User: The target is a DUF1040 family protein from Bacillaceae.

Target sequence: MNEKKRETERINRMLRLFQEIWETNSDMRFFQLMDMLQREYASKKNGYGKREGFELDSKGYKFPISFVDLFYLEDNVFEEFLQEYINEVENRK

Starting nanobody, numbered sequentially along the chain: EVQLVESGGGLVQAGGSLRLSCVASGILLRLYRIAWYRQPPGNERDWVATILYNDILYADSVKGRFTVSRDNAKNTLYLQMNSLEPEDTATYYCWDSEHRIWGQGTLVTVSS

The predicted pose of the binder on its target:
Amino acid sequence: MNEKKRETERINRMLRLFQEIWETNSDMRFFQLMDMLQREYASKKNGYGKREGFELDSKGYKFPISFVDLFYLEDNVFEEFLQEYINEVENRK
Amino acid sequence: EVQLVESGGGLVQAGGSLRLSCVASGILLRLYRIAWYRQPPGNERDWVATILYNDILYADSVKGRFTVSRDNAKNTLYLQMNSLEPEDTATYYCWDSEHRIWGQGTLVTVSS
């Protein structure tokens, strides 16, 4: 069975979009930025990918957390979101 | 050094409102998961709400009555408490999950 290859040129496009966003949020670590962008995506897409769990605090008390799982999201869909995110931030200036 | 300082607690009648503040130094609140907890007299600390970026979660017991917000310019987290009930009487704490730092707490007393 032959699978379609994803276009290689998307890599540079998406990396440039990600770089632009990160440069305006340069006080975030890489994975903080990724976590933030995933949550922004879920927020705009009616909670797509959102999962719930819990953590224990330093005194052992349980508190709920959430995270966003975009493992199955295709790159072209996320690329469109990144562009929309940039456009919305620019329009708020 | 990371510090969190709560304020705004006091005595209020049932049905009333109160706004708590948590001012941070040594960190930028917008980067980290910050939670509000409360400890009723003689009881364990209970989770109230958590904010991470723009993602906010609430305990069922306060949903619809309490609102978390953040002022990034003042590096301050707020807890707006409306429709207060005597069961909301507690010392309220803010907590930073990454640095594992608690504030000193601010006492809220809701009289019937």

Expert: Every structure here, like every gain, loss or tie, is computed rather than measured.

User: Is it correct to say that mutating binder leucine 57 to phenylalanine improves on the starting design?

Expert: No, it is predicted to underperform. Leu57 in CDR2 rests against target Ile65, whereas the Phe57 variant cannot be placed reliably on the target. The larger, rigid ring may fit poorly there.

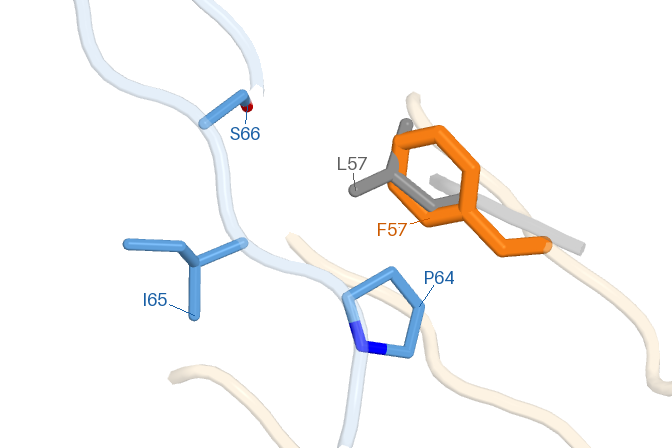
Leucine 57 to phenylalanine near target Pro64, Ile65 and Ser66, with the old side chain gray, the new one orange and target residues blue. Throughout, dashed lines are the polar contacts of just the one model drawn; only those that persist from model to model count as bonds in the text.

User: Does binding rise after tyrosine 32 to lysine together with tyrosine 53 to arginine?

Expert: No, predicted binding falls. Binder Tyr32 only grazes the target, but Tyr53 lies against target Met28, Asp35, Met36 and Arg39, hydrogen bonding to Asp35 and the Gln32 backbone. No dependable arrangement emerges for the variant. A positive charge near target Arg39 could be unfavorable, though neither mutation is isolated.

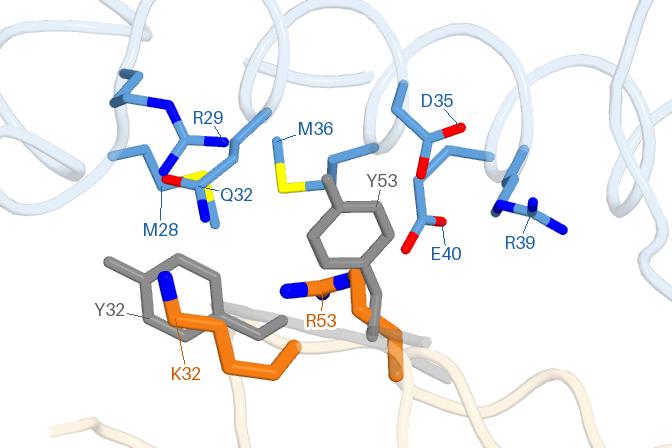
Tyrosine 53 to arginine and tyrosine 32 to lysine, with target Met28, Gln32, Asp35 and Arg39.

User: Do arginine 33 to lysine and leucine 57 to asparagine render the binder less effective?

Expert: No, it is modelled as about equally effective. Both original residues touch target Ile65; Lys33 hardly does, and Asn57 has no lasting contact. Binder Tyr53 and Asp55 also lose hydrogen bonds. Relieving repulsion between binder Arg33 and target Arg39 may offset these losses. Neither mutation is kept.

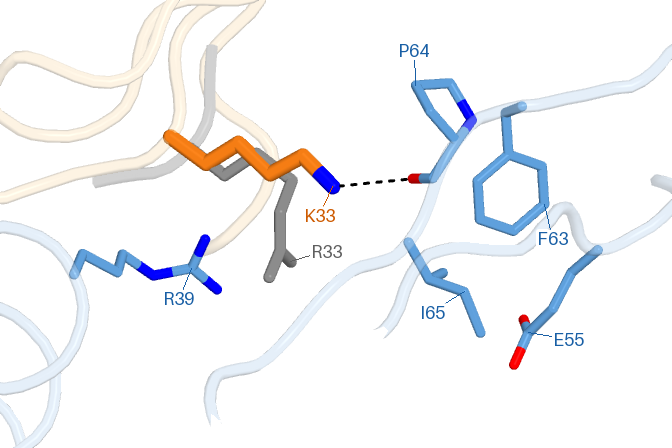
Arginine 33 to lysine, with target Arg39, Pro64 and Ile65.

User: Is a variant with arginine 30 to glycine and threonine 50 to serine likely to gain or lose affinity?

Expert: Likely neither; predicted affinity holds. Glycine removes the salt bridge from binder Arg30 to target Asp27, while position 50 stays marginal. New packing, from binder Leu28 to target Asp27 and binder Tyr37 to target Asp57, may compensate. The starting sequence remains the working design.

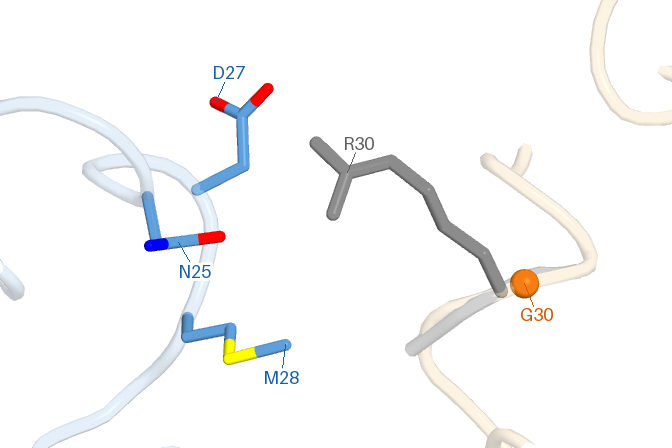
Arginine 30 to glycine, with target Asn25, Asp27 and Met28.

User: Can the leucine 28 to valine variant out-bind the working design?

Expert: No, it ties in the predictions and is set aside. Either side chain merely brushes target Asp27, and neither hydrocarbon can hydrogen bond to that carboxylate.

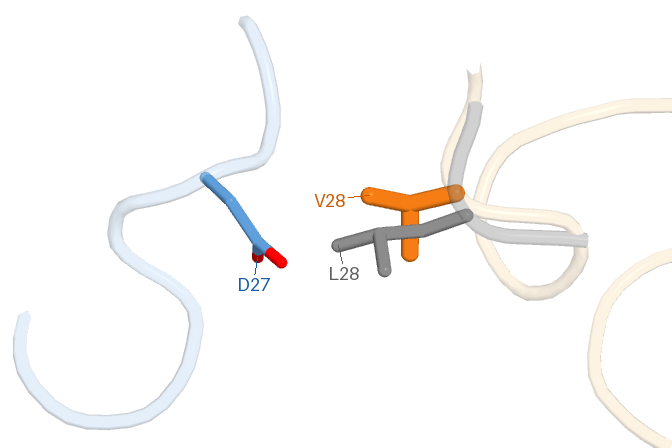
Leucine 28 to valine beside target Asp27.

User: What is the expected binding outcome of tyrosine 53 to tryptophan?

Expert: Improved binding is expected, and this becomes the working design. Trp53 keeps the packing against target Met28, Met36 and Arg39 and a hydrogen bond to Asp35. It also leans on target Gln32 instead of bonding to its backbone. The broader indole probably covers this methionine-rich patch better while still donating a hydrogen bond.

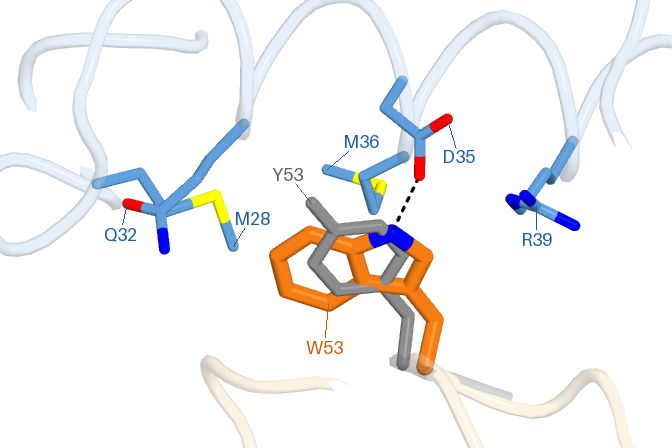
Tyrosine 53 to tryptophan, with target Met28, Gln32, Asp35, Met36 and Arg39.

User: Is it correct that arginine 30 to tyrosine with tryptophan 53 to tyrosine outperforms the working design?

Expert: No, it is computed to underperform. Tyr30 trades the salt bridge with target Asp27 for contact with Met28, and Tyr53 resumes its earlier contacts. Giving up tryptophan could explain the decline by itself, so the part played by Tyr30 is unclear.

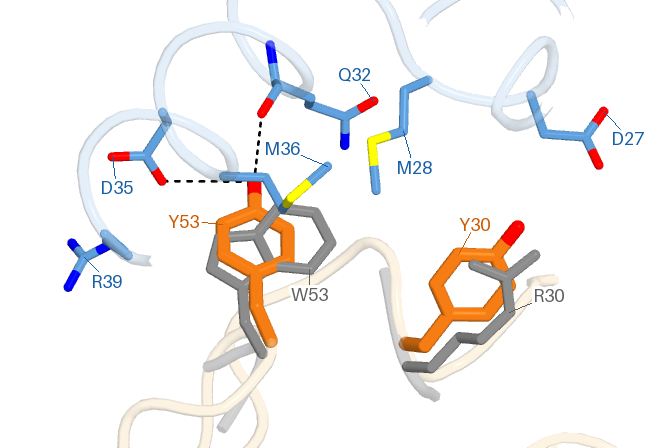
Tryptophan 53 to tyrosine and arginine 30 to tyrosine, with target Asp27, Met28 and Asp35.

User: Determine whether binding rises after arginine 30 to glycine plus tryptophan 53 to tyrosine.

Expert: No, predicted binding falls sharply. The binder gives up both the indole and the salt bridge to target Asp27, and no trustworthy complex results. Gly30 is tolerated alongside Tyr53 in the earlier Ser50 variant, so the contacts do not fully explain a drop this large.

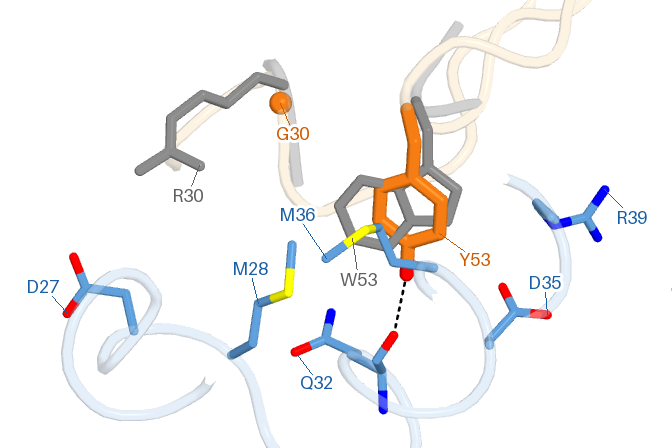
Tryptophan 53 to tyrosine and arginine 30 to glycine, with target Asp27, Met28 and Met36.

User: Does tryptophan 53 to tyrosine with glutamate 98 to glutamine make the binder less effective?

Expert: Yes, it is predicted to be far less effective. Glu98 in CDR3 forms a salt bridge with target Arg29, which neutral glutamine cannot reproduce. That plausibly compounds the loss of tryptophan, but the variant's placement is too uncertain to describe new contacts.

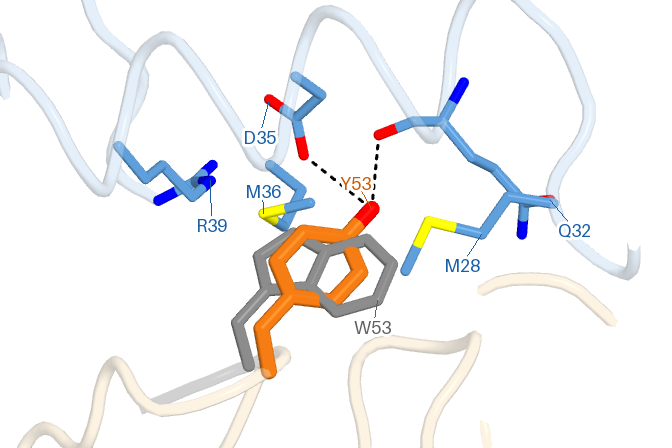
Tryptophan 53 to tyrosine, with target Met28, Asp35, Met36 and Arg39.

User: Assess whether leucine 28 to asparagine with leucine 52 to glutamine is likely to gain or lose affinity.

Expert: A large gain is predicted, and both mutations join the working design. The leucines scarcely reach the target. Now Asn28 hydrogen bonds to target Asp27, while Gln52 bonds to target Asp35 and Arg39 and lies along the latter. Amides both donate and accept hydrogen bonds, which probably suits these charged neighbors. Binder Trp53 also switches its hydrogen bond from target Asp35 to Glu40. The credit belongs to the pair, since neither mutation appears alone.

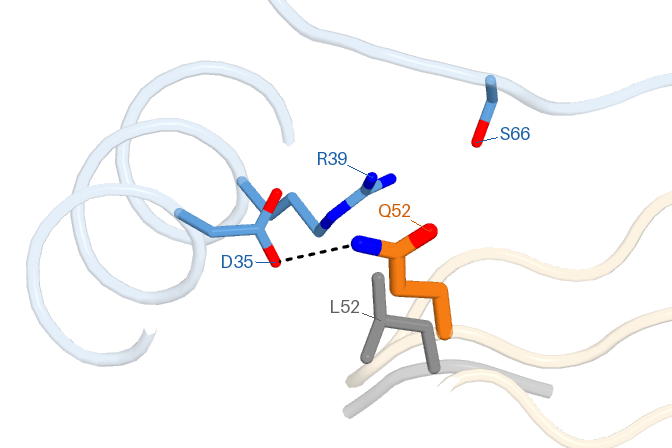
Leucine 52 to glutamine, with target Asp35, Arg39 and Ser66.

User: On this background, can tryptophan 53 to tyrosine with glutamate 98 to glutamine out-bind the working design?

Expert: No, it falls far short in the predictions. Tyr53 keeps a hydrogen bond to target Glu40 but loses Met28, and Gln98 holds target Arg29 by a hydrogen bond in place of the salt bridge. Binder Arg30 and Leu31 also lose contacts with target Asp27, suggesting that the disturbance spreads to CDR1.

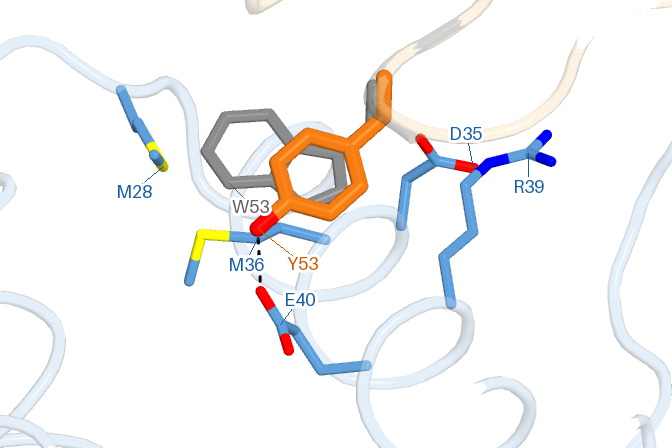
Tryptophan 53 to tyrosine, with target Met28, Met36, Arg39 and Glu40.

User: What outcome is expected from leucine 31 to asparagine and asparagine 54 to arginine?

Expert: Binding is expected to improve, and both are carried forward. Asn31 hydrogen bonds to target Asp27, where leucine only packs, and retains the contacts with Met28 and Gln32. Binder Asn54 hardly engages, whereas Arg54 lies against target Glu40 and Ser43, with a salt bridge to the first and a hydrogen bond to the second. Better polar pairing at either site, or both, may be responsible.

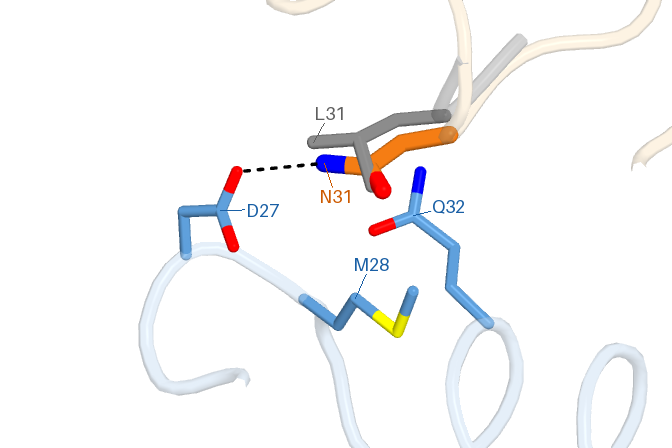
Leucine 31 to asparagine, with target Asp27, Met28 and Gln32.

User: Is it correct to say that asparagine 31 to aspartate with arginine 100 to threonine outperforms the working design?

Expert: No, it is predicted to underperform by a wide margin. Asp31 bonds to target Gln32 but loses Asp27 and Met28, and binder Asn28 lets go of target Asp27 too, perhaps because the carboxylates repel. The shorter Thr100 also lacks arginine's hydrogen bond to the backbone of target Asp57, so either mutation could contribute.

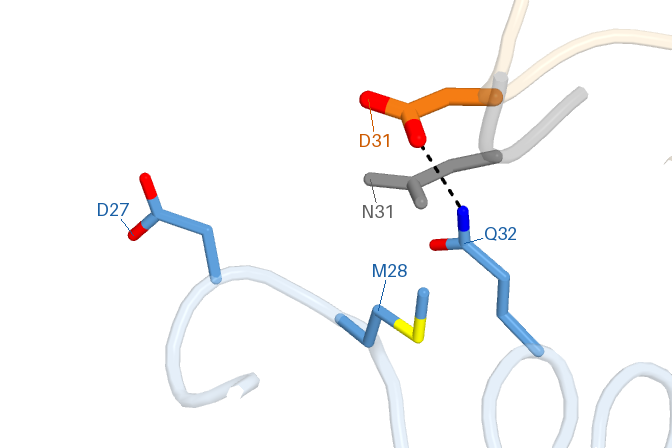
Asparagine 31 to aspartate, with target Asp27, Met28 and Gln32.

User: Does binding rise after arginine 30 to tyrosine and arginine 54 to asparagine?

Expert: No, computed binding falls. Binder Arg30 now hydrogen bonds to target Asn25; Tyr30 instead bonds to target Asp27 and touches Met28, which binder Asn31 no longer does. Asn54 gives up the salt bridge to target Glu40 and the bond to Ser43. That loss is a plausible cause, though Tyr30 may share the blame.

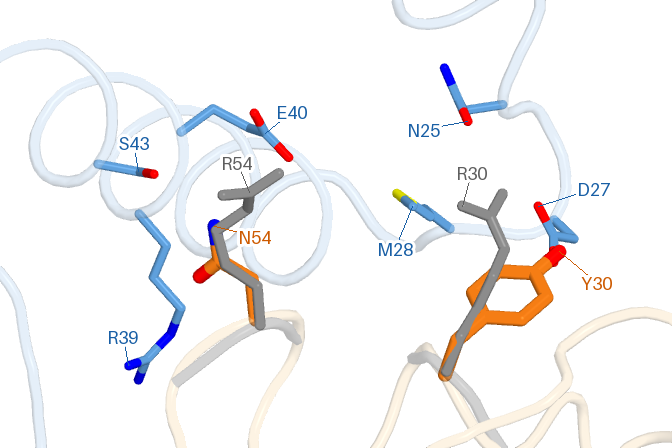
Arginine 30 to tyrosine and arginine 54 to asparagine, with target Asn25, Asp27, Glu40 and Ser43.

User: Do threonine 50 to arginine and aspartate 55 to tyrosine render the binder less effective?

Expert: Yes, much less effective, as modelled. Binder Asp55 forms salt bridges with target Arg39 and Lys50. Tyr55 loses them, although it hydrogen bonds to target Glu40 and the Arg39 backbone. Arg50 engages target Phe63 and Pro64, which threonine only skims, but brings positive charge near target Arg39. Together they probably spoil the charge match around that arginine.

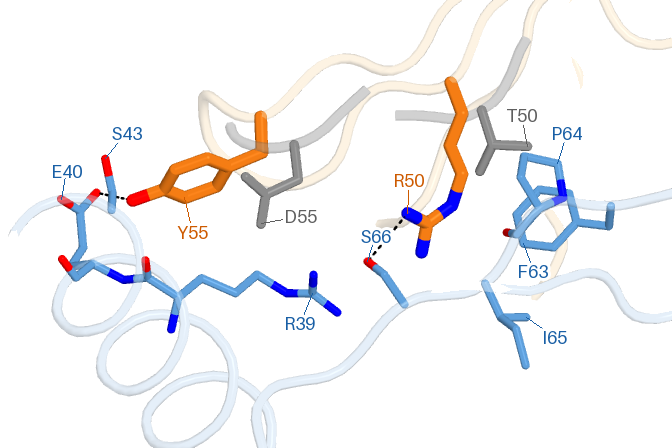
Aspartate 55 to tyrosine and threonine 50 to arginine, with target Arg39, Glu40, Phe63 and Pro64.

User: Is tyrosine 32 to serine likely to gain or lose affinity?

Expert: Likely neither; predicted affinity holds, and the mutation is not kept. Binder Tyr32 has only glancing contact with target Arg29 and Gln32, and Ser32 has none that persists, so the ring appears to add little.

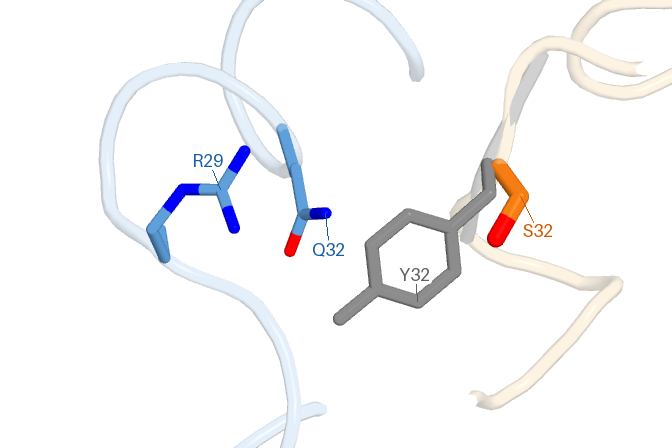
Tyrosine 32 to serine, with target Arg29 and Gln32.

User: Which design comes out best overall?

Expert: The working design with Asn28, Asn31, Gln52, Trp53 and Arg54 is predicted to bind far better than the start, with a confidently modelled interface.

Final sequence: EVQLVESGGGLVQAGGSLRLSCVASGINLRNYRIAWYRQPPGNERDWVATIQWRDILYADSVKGRFTVSRDNAKNTLYLQMNSLEPEDTATYYCWDSEHRIWGQGTLVTVSS

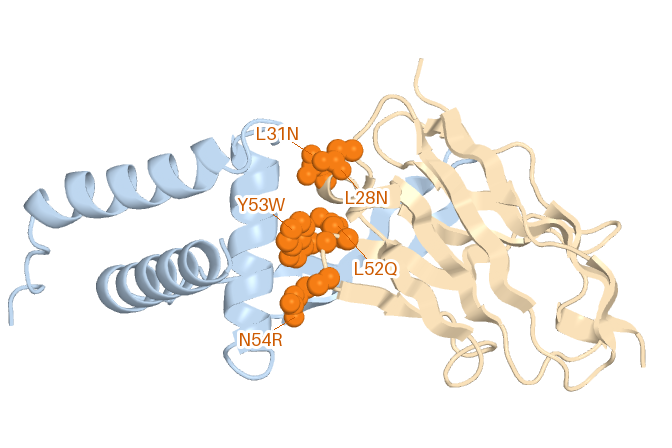
The final complex, with the target pale blue, the binder pale orange and side chains that differ from the start as orange spheres.

User: What does this target want from a binder?

Expert: The predictions favor a large aromatic surrounded by well-matched polar groups. In CDR2, Trp53 covers target Met28, Met36, Arg39 and Glu40, and is the only gain traced to a single mutation. Around it, they favor an amide at binder position 52 for target Asp35 and Arg39, arginine at 54 for target Glu40 and Ser43, and aspartate at 55 for target Arg39 and Lys50. In CDR1, neutral amides at 28 and 31 suit target Asp27, and in CDR3, glutamate at 98 pairs with target Arg29.

Binder Trp47, Leu57 and Trp95 supply hydrophobic contact along the target strand from Phe63 to Ile65, while binder Tyr37 and Arg100 hydrogen bond to target Asp57. Of these, only Leu57 is varied alone. Binder position 32 tolerates a small side chain.

The predictions disfavor phenylalanine at binder position 57 and a return to tyrosine at 53. Paired mutations also argue, less directly, against removing the acids at 55 and 98, placing an acid beside target Asp27, or adding positive charge near target Arg39.